Tuning a minibinder against a ricin B lectin domain

The binder covers a patch of short strands and loops on a ricin B lectin domain-containing protein from Actinokineospora auranticolor. This surface mixes a tryptophan, a tyrosine and aliphatic side chains with several aspartates and an arginine. Nothing here was tested at the bench: the structures and all effects on binding are a model's predictions.

Target sequence: MTALAASPATAAVDPGWYHLRSTVRGTCVPNTVPTTLQGCGGTDTAWVVDTDGTTGYRISYDGQCLNSAQDKVWLSSCDTGTQYWDIQLTQSGTALKLTNVSGRVLSVSAAKVLTVKPTGAAEQSWTLVPL

Starting binder, 94 residues: QVKISNGLPKELKEVLEALANAKGGRAEFEVGGKKFKIPLSHRMYKKLIKEAYKTPERKKITEKLLEKLKKAKNPEEAIKALNEFFRELKKAIQ

Modelled complex:
């Protein structure tokens, strides 16, 4: 008998400004077109994170939200429906997993390219580092 | 839309109003002759800002923000001051 009823602990992320840092690589998502991660710092890797408490988190900069579909991640308006992320603690309790509306997880490829993949298919461990 | 009409220095009132009424994903304000353009969602802190000056403790926290913004040399330092302000204000209100 397997009982998989325990949910991962939800992360309560206060609204604010954060670097979105790969826990494994220690590099950050730039707030322009986020194709390749870079060194963390300044406003170049700063993100606004907020929520209405019901739909999920938005991750934005200058009015443009991090969106995703299939295996792509991009910046666009915050009204598409795909700007929402579920943020949960990883099993280690020290890093975050960010899941999009389709159930795919924010990921980094070996080439440091930002993507979304099924759980376990890539590096998917993140830290939100307050500015 | 949010107006702050009592008891604060004019510069600080203008900062709080810019933060509460932000449009286009940013707030714009001037402190100490320096102009800042800070990315944020206006709903992010609107409720907290309405409470920012309503007790002596909250006024002290808010006045500390002004002092730090006067010293901030760039947007990153301004964001750090704002992060500290909102964290302290949330704690004081709870």
């Amino acid at each position: 008998m397997t009982a998989l009823a325990a949910s991962p602990a939800t992360a309560a992320v206060d609204p604010g400004w954060y670097h979105l840092r790969s826990t494994v690589r220690g590099t950050c998502v730039p707030n322009t077109v986020p194709t390749t991660l870079q060194g963390c710092g300044g406003t170049d890797t700063a993100w606004v994170v907020d929520t209405d408490g019901t739909t999920g988190y938005r991750i934005s900069y200058d009015g443009q939200c991090l969106n995703s579909a299939q295996d792509k991640v991009w910046l666009s308006s915050c009204d598409t429906g795909t700007q929402y992320w579920d943020i949960q603690l990883t099993q280690s309790g020290t890093a975050l997993k960010l899941t999009n509306v389709s159930g795919r997880v924010l990921s980094v490829s070996a080439a440091k390219v930002l993507t979304v993949k099924p759980t376990g298919a890539a590096e998917q461990s993140w830290t939100l580092v307050p500015l | 839309q949010v107006k702050i009409s009592n008891g604060l220095p004019k510069e600080l009132k203008e900062v709080l109003e810019a933060l509460a009424n932000a449009k286009g994903g940013r707030a714009e304000f001037e402190v100490g002759g320096k102009k800042f353009k800070i990315p944020l969602s206006h709903r992010m802190y609107k409720k907290l800002i309405k409470e920012a000056y309503k007790t002596p403790e909250r006024k002290k926290i808010t006045e500390k923000l002004l002092e730090k913004l006067k010293k901030a040399k760039n947007p990153e330092e301004a964001i750090k001051a704002l992060n500290e302000f909102f964290r302290e204000l949330k704690k004081a209100i709870q």

Every mutation is in the binder, and each variant is compared with the parent sequence, the best design up to that point.

What happens with Ile38→Tyr/Ser41→Phe? Predicted affinity decreases sharply, and no reliable pose emerges. In the parent, Ile38 rests on the target's Trp17, while the loop residue Ser41 hydrogen-bonds to its Asp50 and Arg58. Phenylalanine cannot make those bonds, and either new ring may be too bulky.

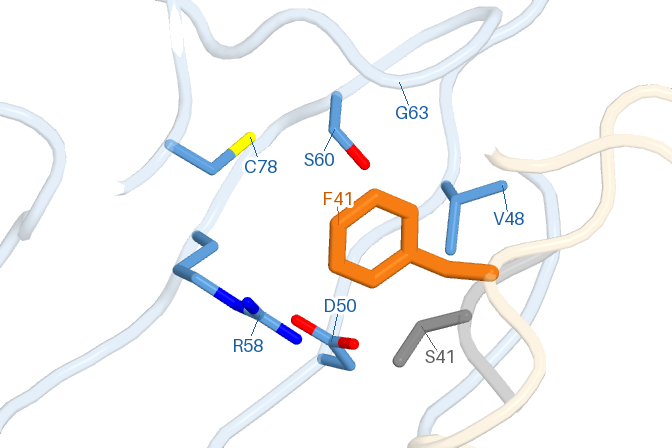
Ser41→Phe near the target's Val48, Asp50 and Arg58, with the old side chain gray, the new one orange and target residues blue. The close-ups each come from a single predicted structure, whose polar contacts are dashed; the discussion ignores those that don't recur across predictions.

How does Met44→Gln/Ile79→Gln fare? It is a far poorer predicted binder, with no dependable placement. Met44, on helix 2, covers the target's Pro15, Gly16, Trp17 and Val48, and Ile79, on helix 4, meets its Trp17 and Leu131. Polar amides are probably a poor fit for these largely nonpolar surfaces.

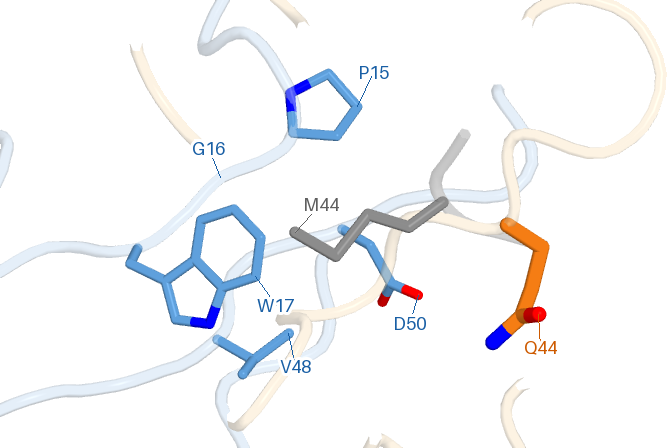
Met44→Gln, laid onto the parent's pose, with the target's Pro15, Trp17 and Val48.

What about Gly24→Phe/Phe29→Tyr? Computed binding goes down. Position 24, a loop residue that only grazed the target, gains a backbone hydrogen bond to its Gly63, while position 29 stays out of contact. Elsewhere, the binder's Met44 loses the target's Trp17 and Val48, and its Tyr45 loses a bond to the Pro15 backbone. Those losses may outweigh the gain.

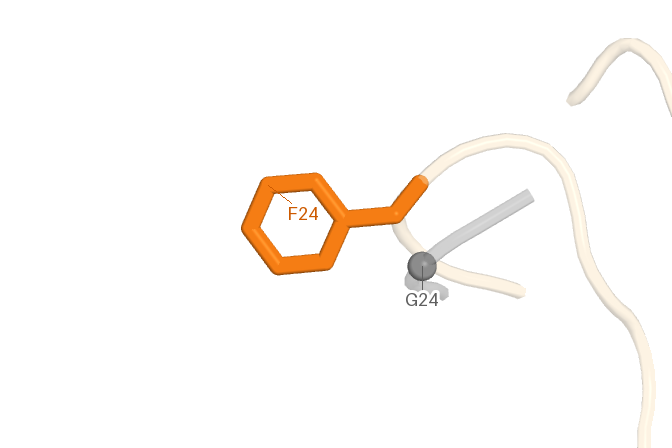
Gly24→Phe, with no target residue close enough to be drawn.

Where does Val2→Ile/Lys90→Arg lead? Predicted affinity increases, and this becomes the parent sequence. Position 2 makes no lasting contact either way. On helix 4, Lys90 formed a salt bridge with the target's Asp14, whereas arginine lies against Asp14 and Pro15 and hydrogen-bonds to the Pro15 backbone. Its broad guanidinium group may help, though the two mutations cannot be separated.

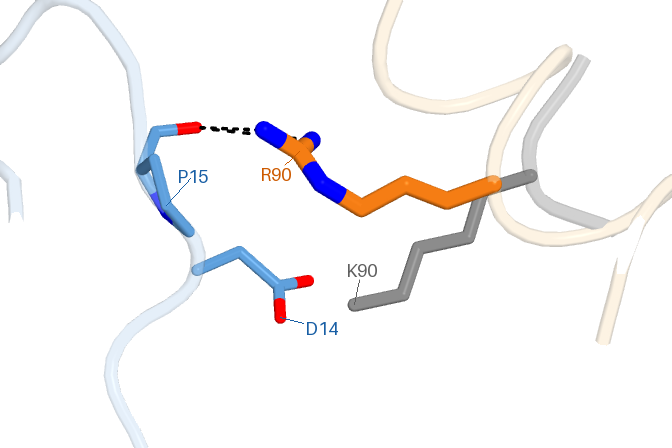
Lys90→Arg beside the target's Asp14 and Pro15.

What does Ser41→Glu/Asn83→Asp do? Predicted affinity is much lower. Glu41 gives up serine's hydrogen bonds and brings a negative charge close to the target's Asp50. Asp83, on helix 4, still touches the target's Trp17 but loses asparagine's bond to that residue's backbone. Charge repulsion and the loss of hydrogen-bond donors are both plausible causes.

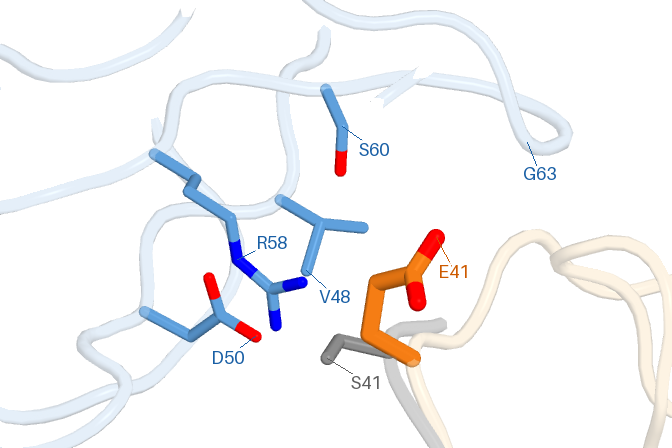
Ser41→Glu with the target's Val48, Asp50 and Arg58.

And Gly25→Gln/Glu76→Met? Computed binding goes down steeply. Gln25 now leans on the target's Asp62 and Gly63, which glycine only brushed. Met76, on helix 4, keeps glutamate's contact with the target's Gly42 and adds Thr43 and Leu131. These extra contacts do not explain the drop.

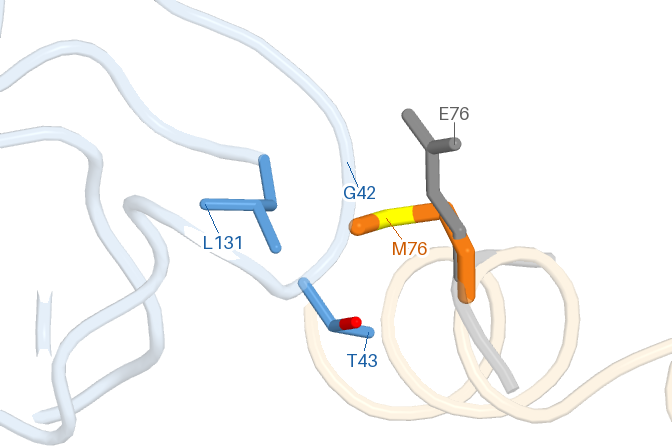
Glu76→Met with the target's Gly42, Thr43 and Leu131.

How does the binder respond to Arg26→Met/Arg90→His? Predicted affinity decreases greatly. On strand 1, Met26 still touches the target's Asp62 but cannot form arginine's salt bridge. The shorter His90 no longer holds on to the target's Asp14 or Pro15. Removing two positive charges that face aspartates is a likely reason.

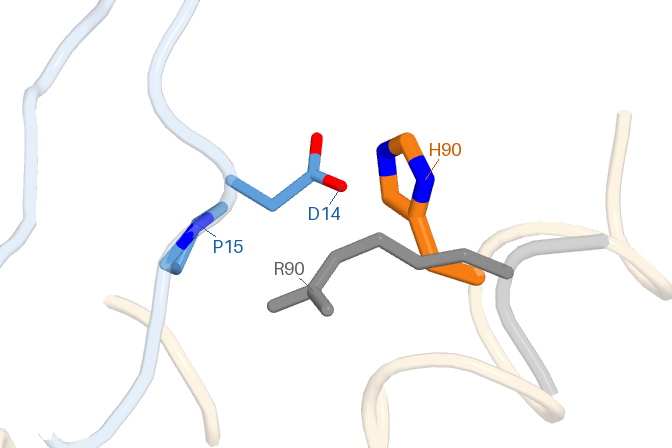
Arg90→His near the target's Asp14 and Pro15.

What comes of Gly25→Ala/Asn83→Val? The variant is a much poorer predicted binder, and its pose is uncertain. Valine has no amide to preserve Asn83's bond to the target's Trp17 backbone, and its branched shape is less suited to a helix. The loop at position 25 may also need glycine's flexibility.

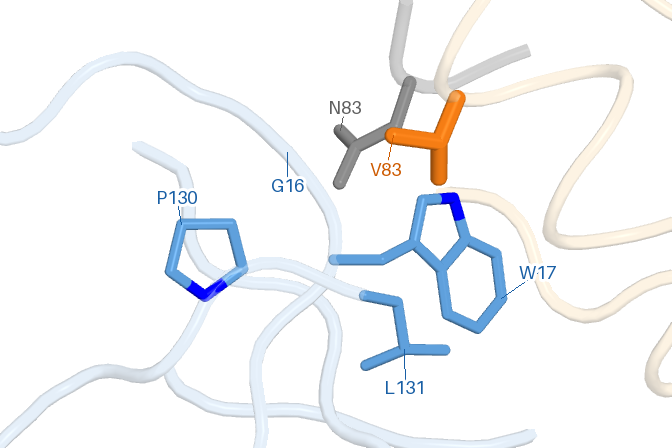
Asn83→Val with the target's Gly16, Trp17, Pro130 and Leu131.

What is the effect of Tyr45→Phe/Arg90→Lys? Predicted affinity is about the same, so the parent stays. On helix 2, Phe45 keeps tyrosine's contact with the target's Trp17 and adds Pro15, while Lys90 returns to its salt bridge with the target's Asp14. Unless the effects cancel, the tyrosine hydroxyl seems dispensable and either basic residue can serve at 90.

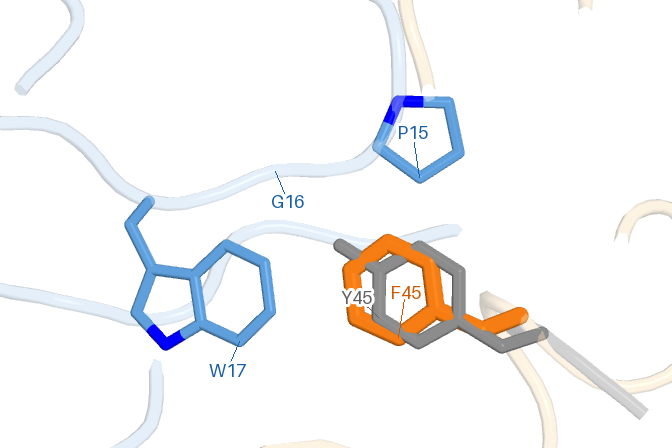
Tyr45→Phe beside the target's Pro15, Gly16 and Trp17.

How about Met44→Asn/Arg90→Lys? Computed binding goes down a long way. Asn44 keeps the target's Pro15 and hydrogen-bonds to its Thr51 backbone, but gives up methionine's contacts with Gly16, Val48 and Asp50. Lys90 pairs with the target's Asp14, as it did in the previous variant, so the short, polar asparagine is the likelier cause.

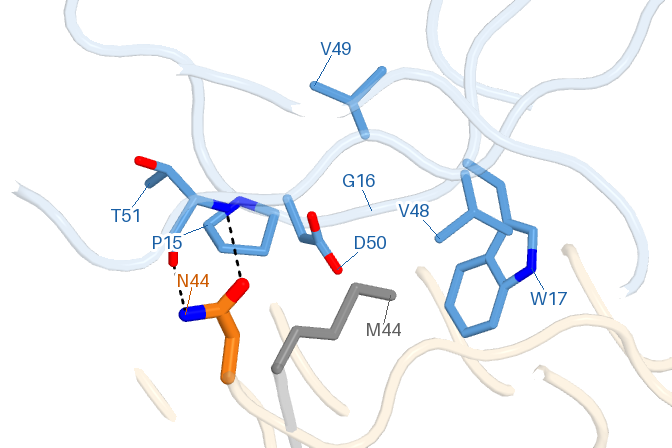
Met44→Asn with the target's Pro15, Gly16, Val48, Asp50 and Thr51.

What follows from Pro39→Glu/Ile79→Thr? Predicted affinity is far lower, with no convincing pose. Pro39, on strand 2, makes a backbone hydrogen bond to the target's Trp17 and sits against its Tyr61. Glutamate may loosen that geometry, while threonine offers less nonpolar surface than isoleucine to the target's Trp17 and Leu131.

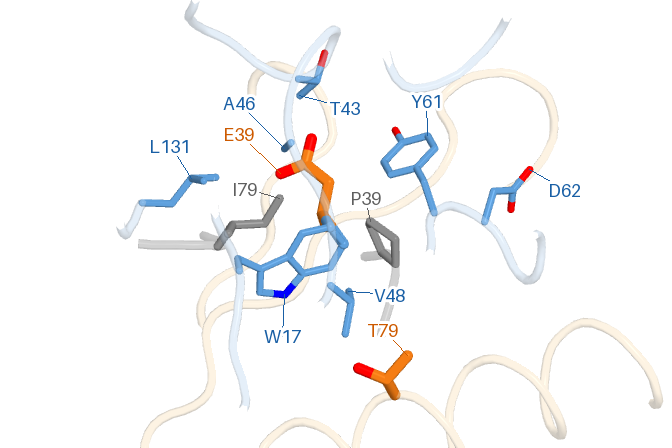
Pro39→Glu/Ile79→Thr with the target's Trp17, Tyr61, Asp62 and Leu131.

What does Leu40→Ser/Pro75→Glu bring? It is a better predicted binder, and both mutations join the parent sequence. In the loop, Leu40 lay against the target's Trp17, which serine only skims. Glu75 settles against the target's Thr43, which proline hardly reached. Glutamate's reach, or removing a proline from helix 4, may help, but the contacts alone do not settle it.

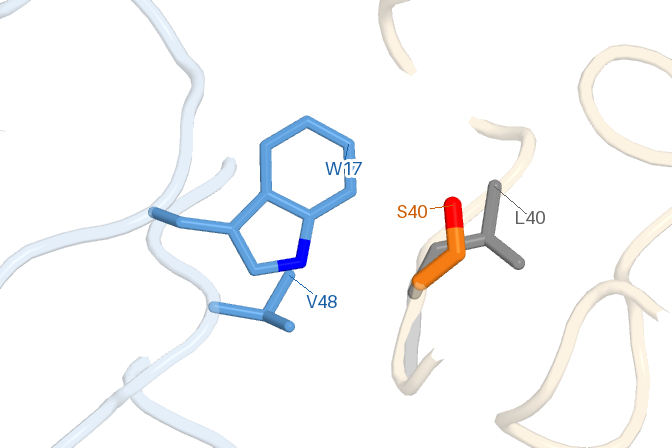
Leu40→Ser near the target's Trp17 and Val48.

How does Glu76→Thr/Lys80→His compare? Predicted affinity decreases markedly. Thr76 only brushes the target's Gly42, where glutamate made steady contact. His80 keeps lysine's contact with the target's Leu131 and adds a bond to its backbone. Both new residues favor helices less, which might unsettle helix 4.

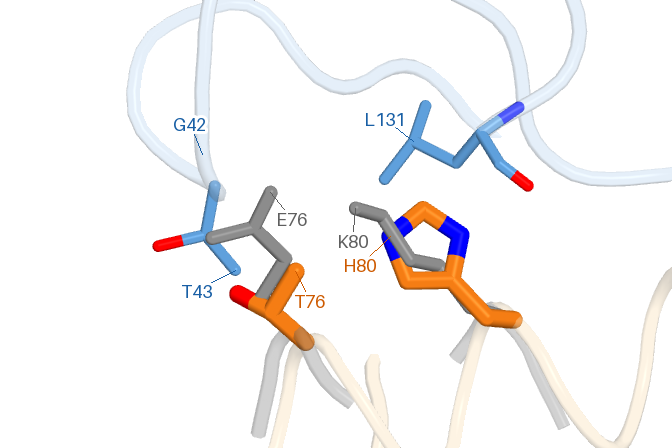
Glu76→Thr/Lys80→His with the target's Gly42, Thr43 and Leu131.

What about Glu76→Ser/Asn83→Glu? Computed binding goes down substantially. Ser76 loses the target's Gly42, and Glu83 stays against its Trp17 without the backbone hydrogen bond. Like aspartate and valine, glutamate lacks asparagine's side-chain donor, which suggests that the amide matters here.

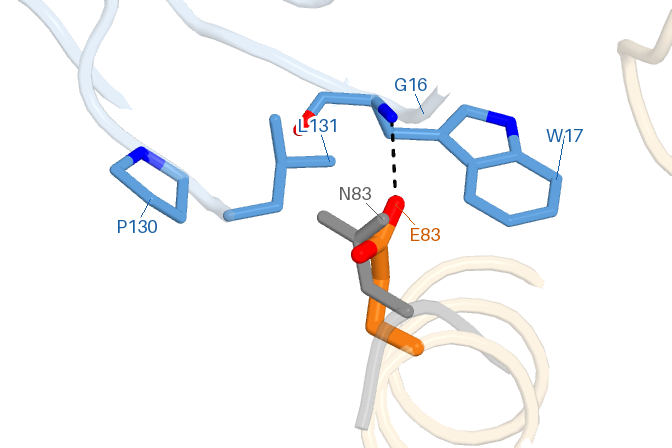
Asn83→Glu with the target's Gly16, Trp17, Pro130 and Leu131.

What happens with Met44→His/Leu82→Tyr? This is a far poorer predicted binder. His44 keeps the target's Pro15 and bonds to its Thr51 backbone, while Tyr82, on helix 4, touches the target's Trp17 as leucine did. The binder's Pro39 loses its hydrogen bond to Trp17, and its Ser41 loses the one to Arg58. The rings may be pushing that segment out of place.

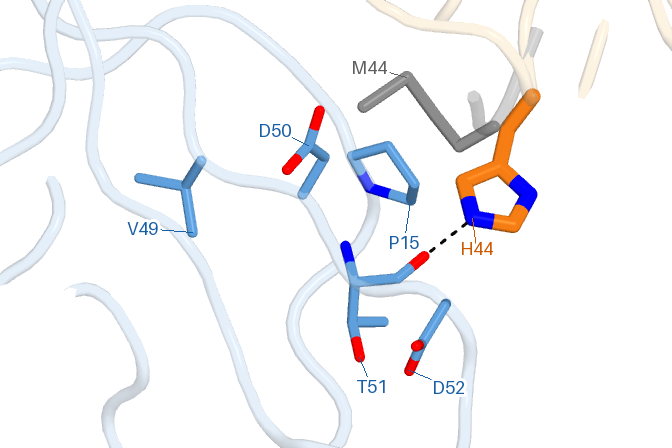
Met44→His with the target's Pro15, Asp50 and Thr51.

And Tyr45→Phe/Phe86→Arg? Predicted affinity is higher, and both mutations are kept. Phe45 stays on the target's Trp17. On helix 4, position 86 trades that tryptophan for a salt bridge to the target's Asp14, contact with Pro15 and a hydrogen bond to the Pro15 backbone. Arginine's fit to this acidic loop is the likelier source of the gain, although it was never tried alone.

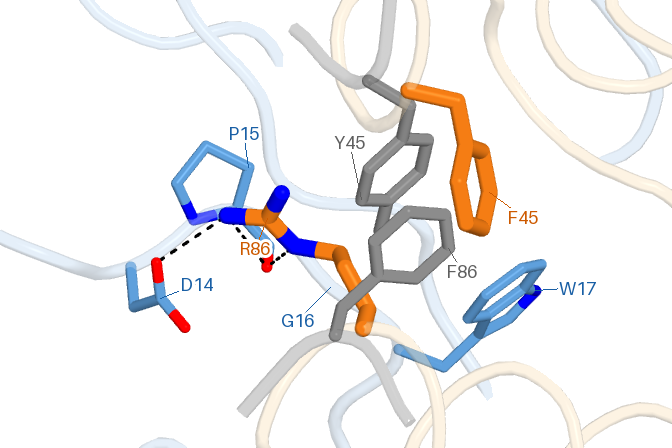
Tyr45→Phe/Phe86→Arg with the target's Asp14, Pro15, Gly16 and Trp17.

That variant is the best overall, carrying Val2→Ile/Leu40→Ser/Tyr45→Phe/Pro75→Glu/Phe86→Arg/Lys90→Arg. Its predicted affinity is far higher than the starting binder's, and its interface is modelled with confidence.

Final binder: QIKISNGLPKELKEVLEALANAKGGRAEFEVGGKKFKIPSSHRMFKKLIKEAYKTPERKKITEKLLEKLKKAKNEEEAIKALNEFRRELRKAIQ

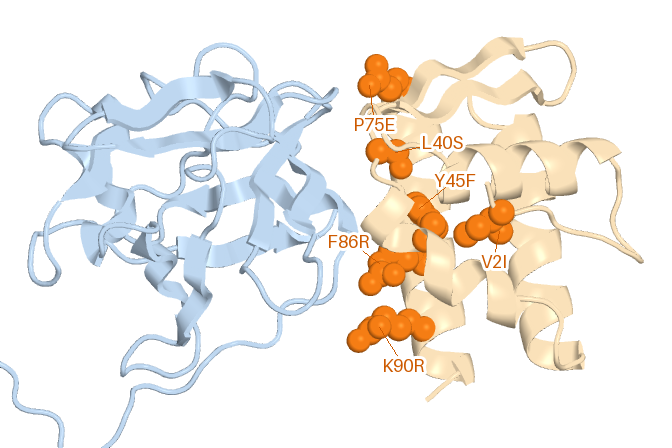
The final complex, with the target pale blue, the binder pale orange and side chains that differ from the start as orange spheres.

So what does this target want? Because mutations came in pairs, each preference is an inference. The predictions favor a mostly nonpolar cover for the target's Trp17 and its neighbors, supplied by the binder's Pro39, Met44, Phe45 or Tyr45, Ile79 and Leu82. They also favor neutral hydrogen-bonding side chains at two binder positions: a small serine at 41 for the target's Asp50 and Arg58, and asparagine at 83 for the backbone of its Trp17 and Leu131.

Around that center, the predictions favor positive charge, with the binder's Arg26 facing the target's Asp62, and Arg86 plus a basic residue at 90 facing its Asp14. The binder's Glu75 also reaches the target's Thr43 and Tyr61 in the final model. They disfavor polar replacements at binder positions 44 and 79, acids at 41 and 83, a ring at 41, and replacing Gly25 or Glu76. An added contact is no guarantee of higher predicted affinity, especially when established ones are lost.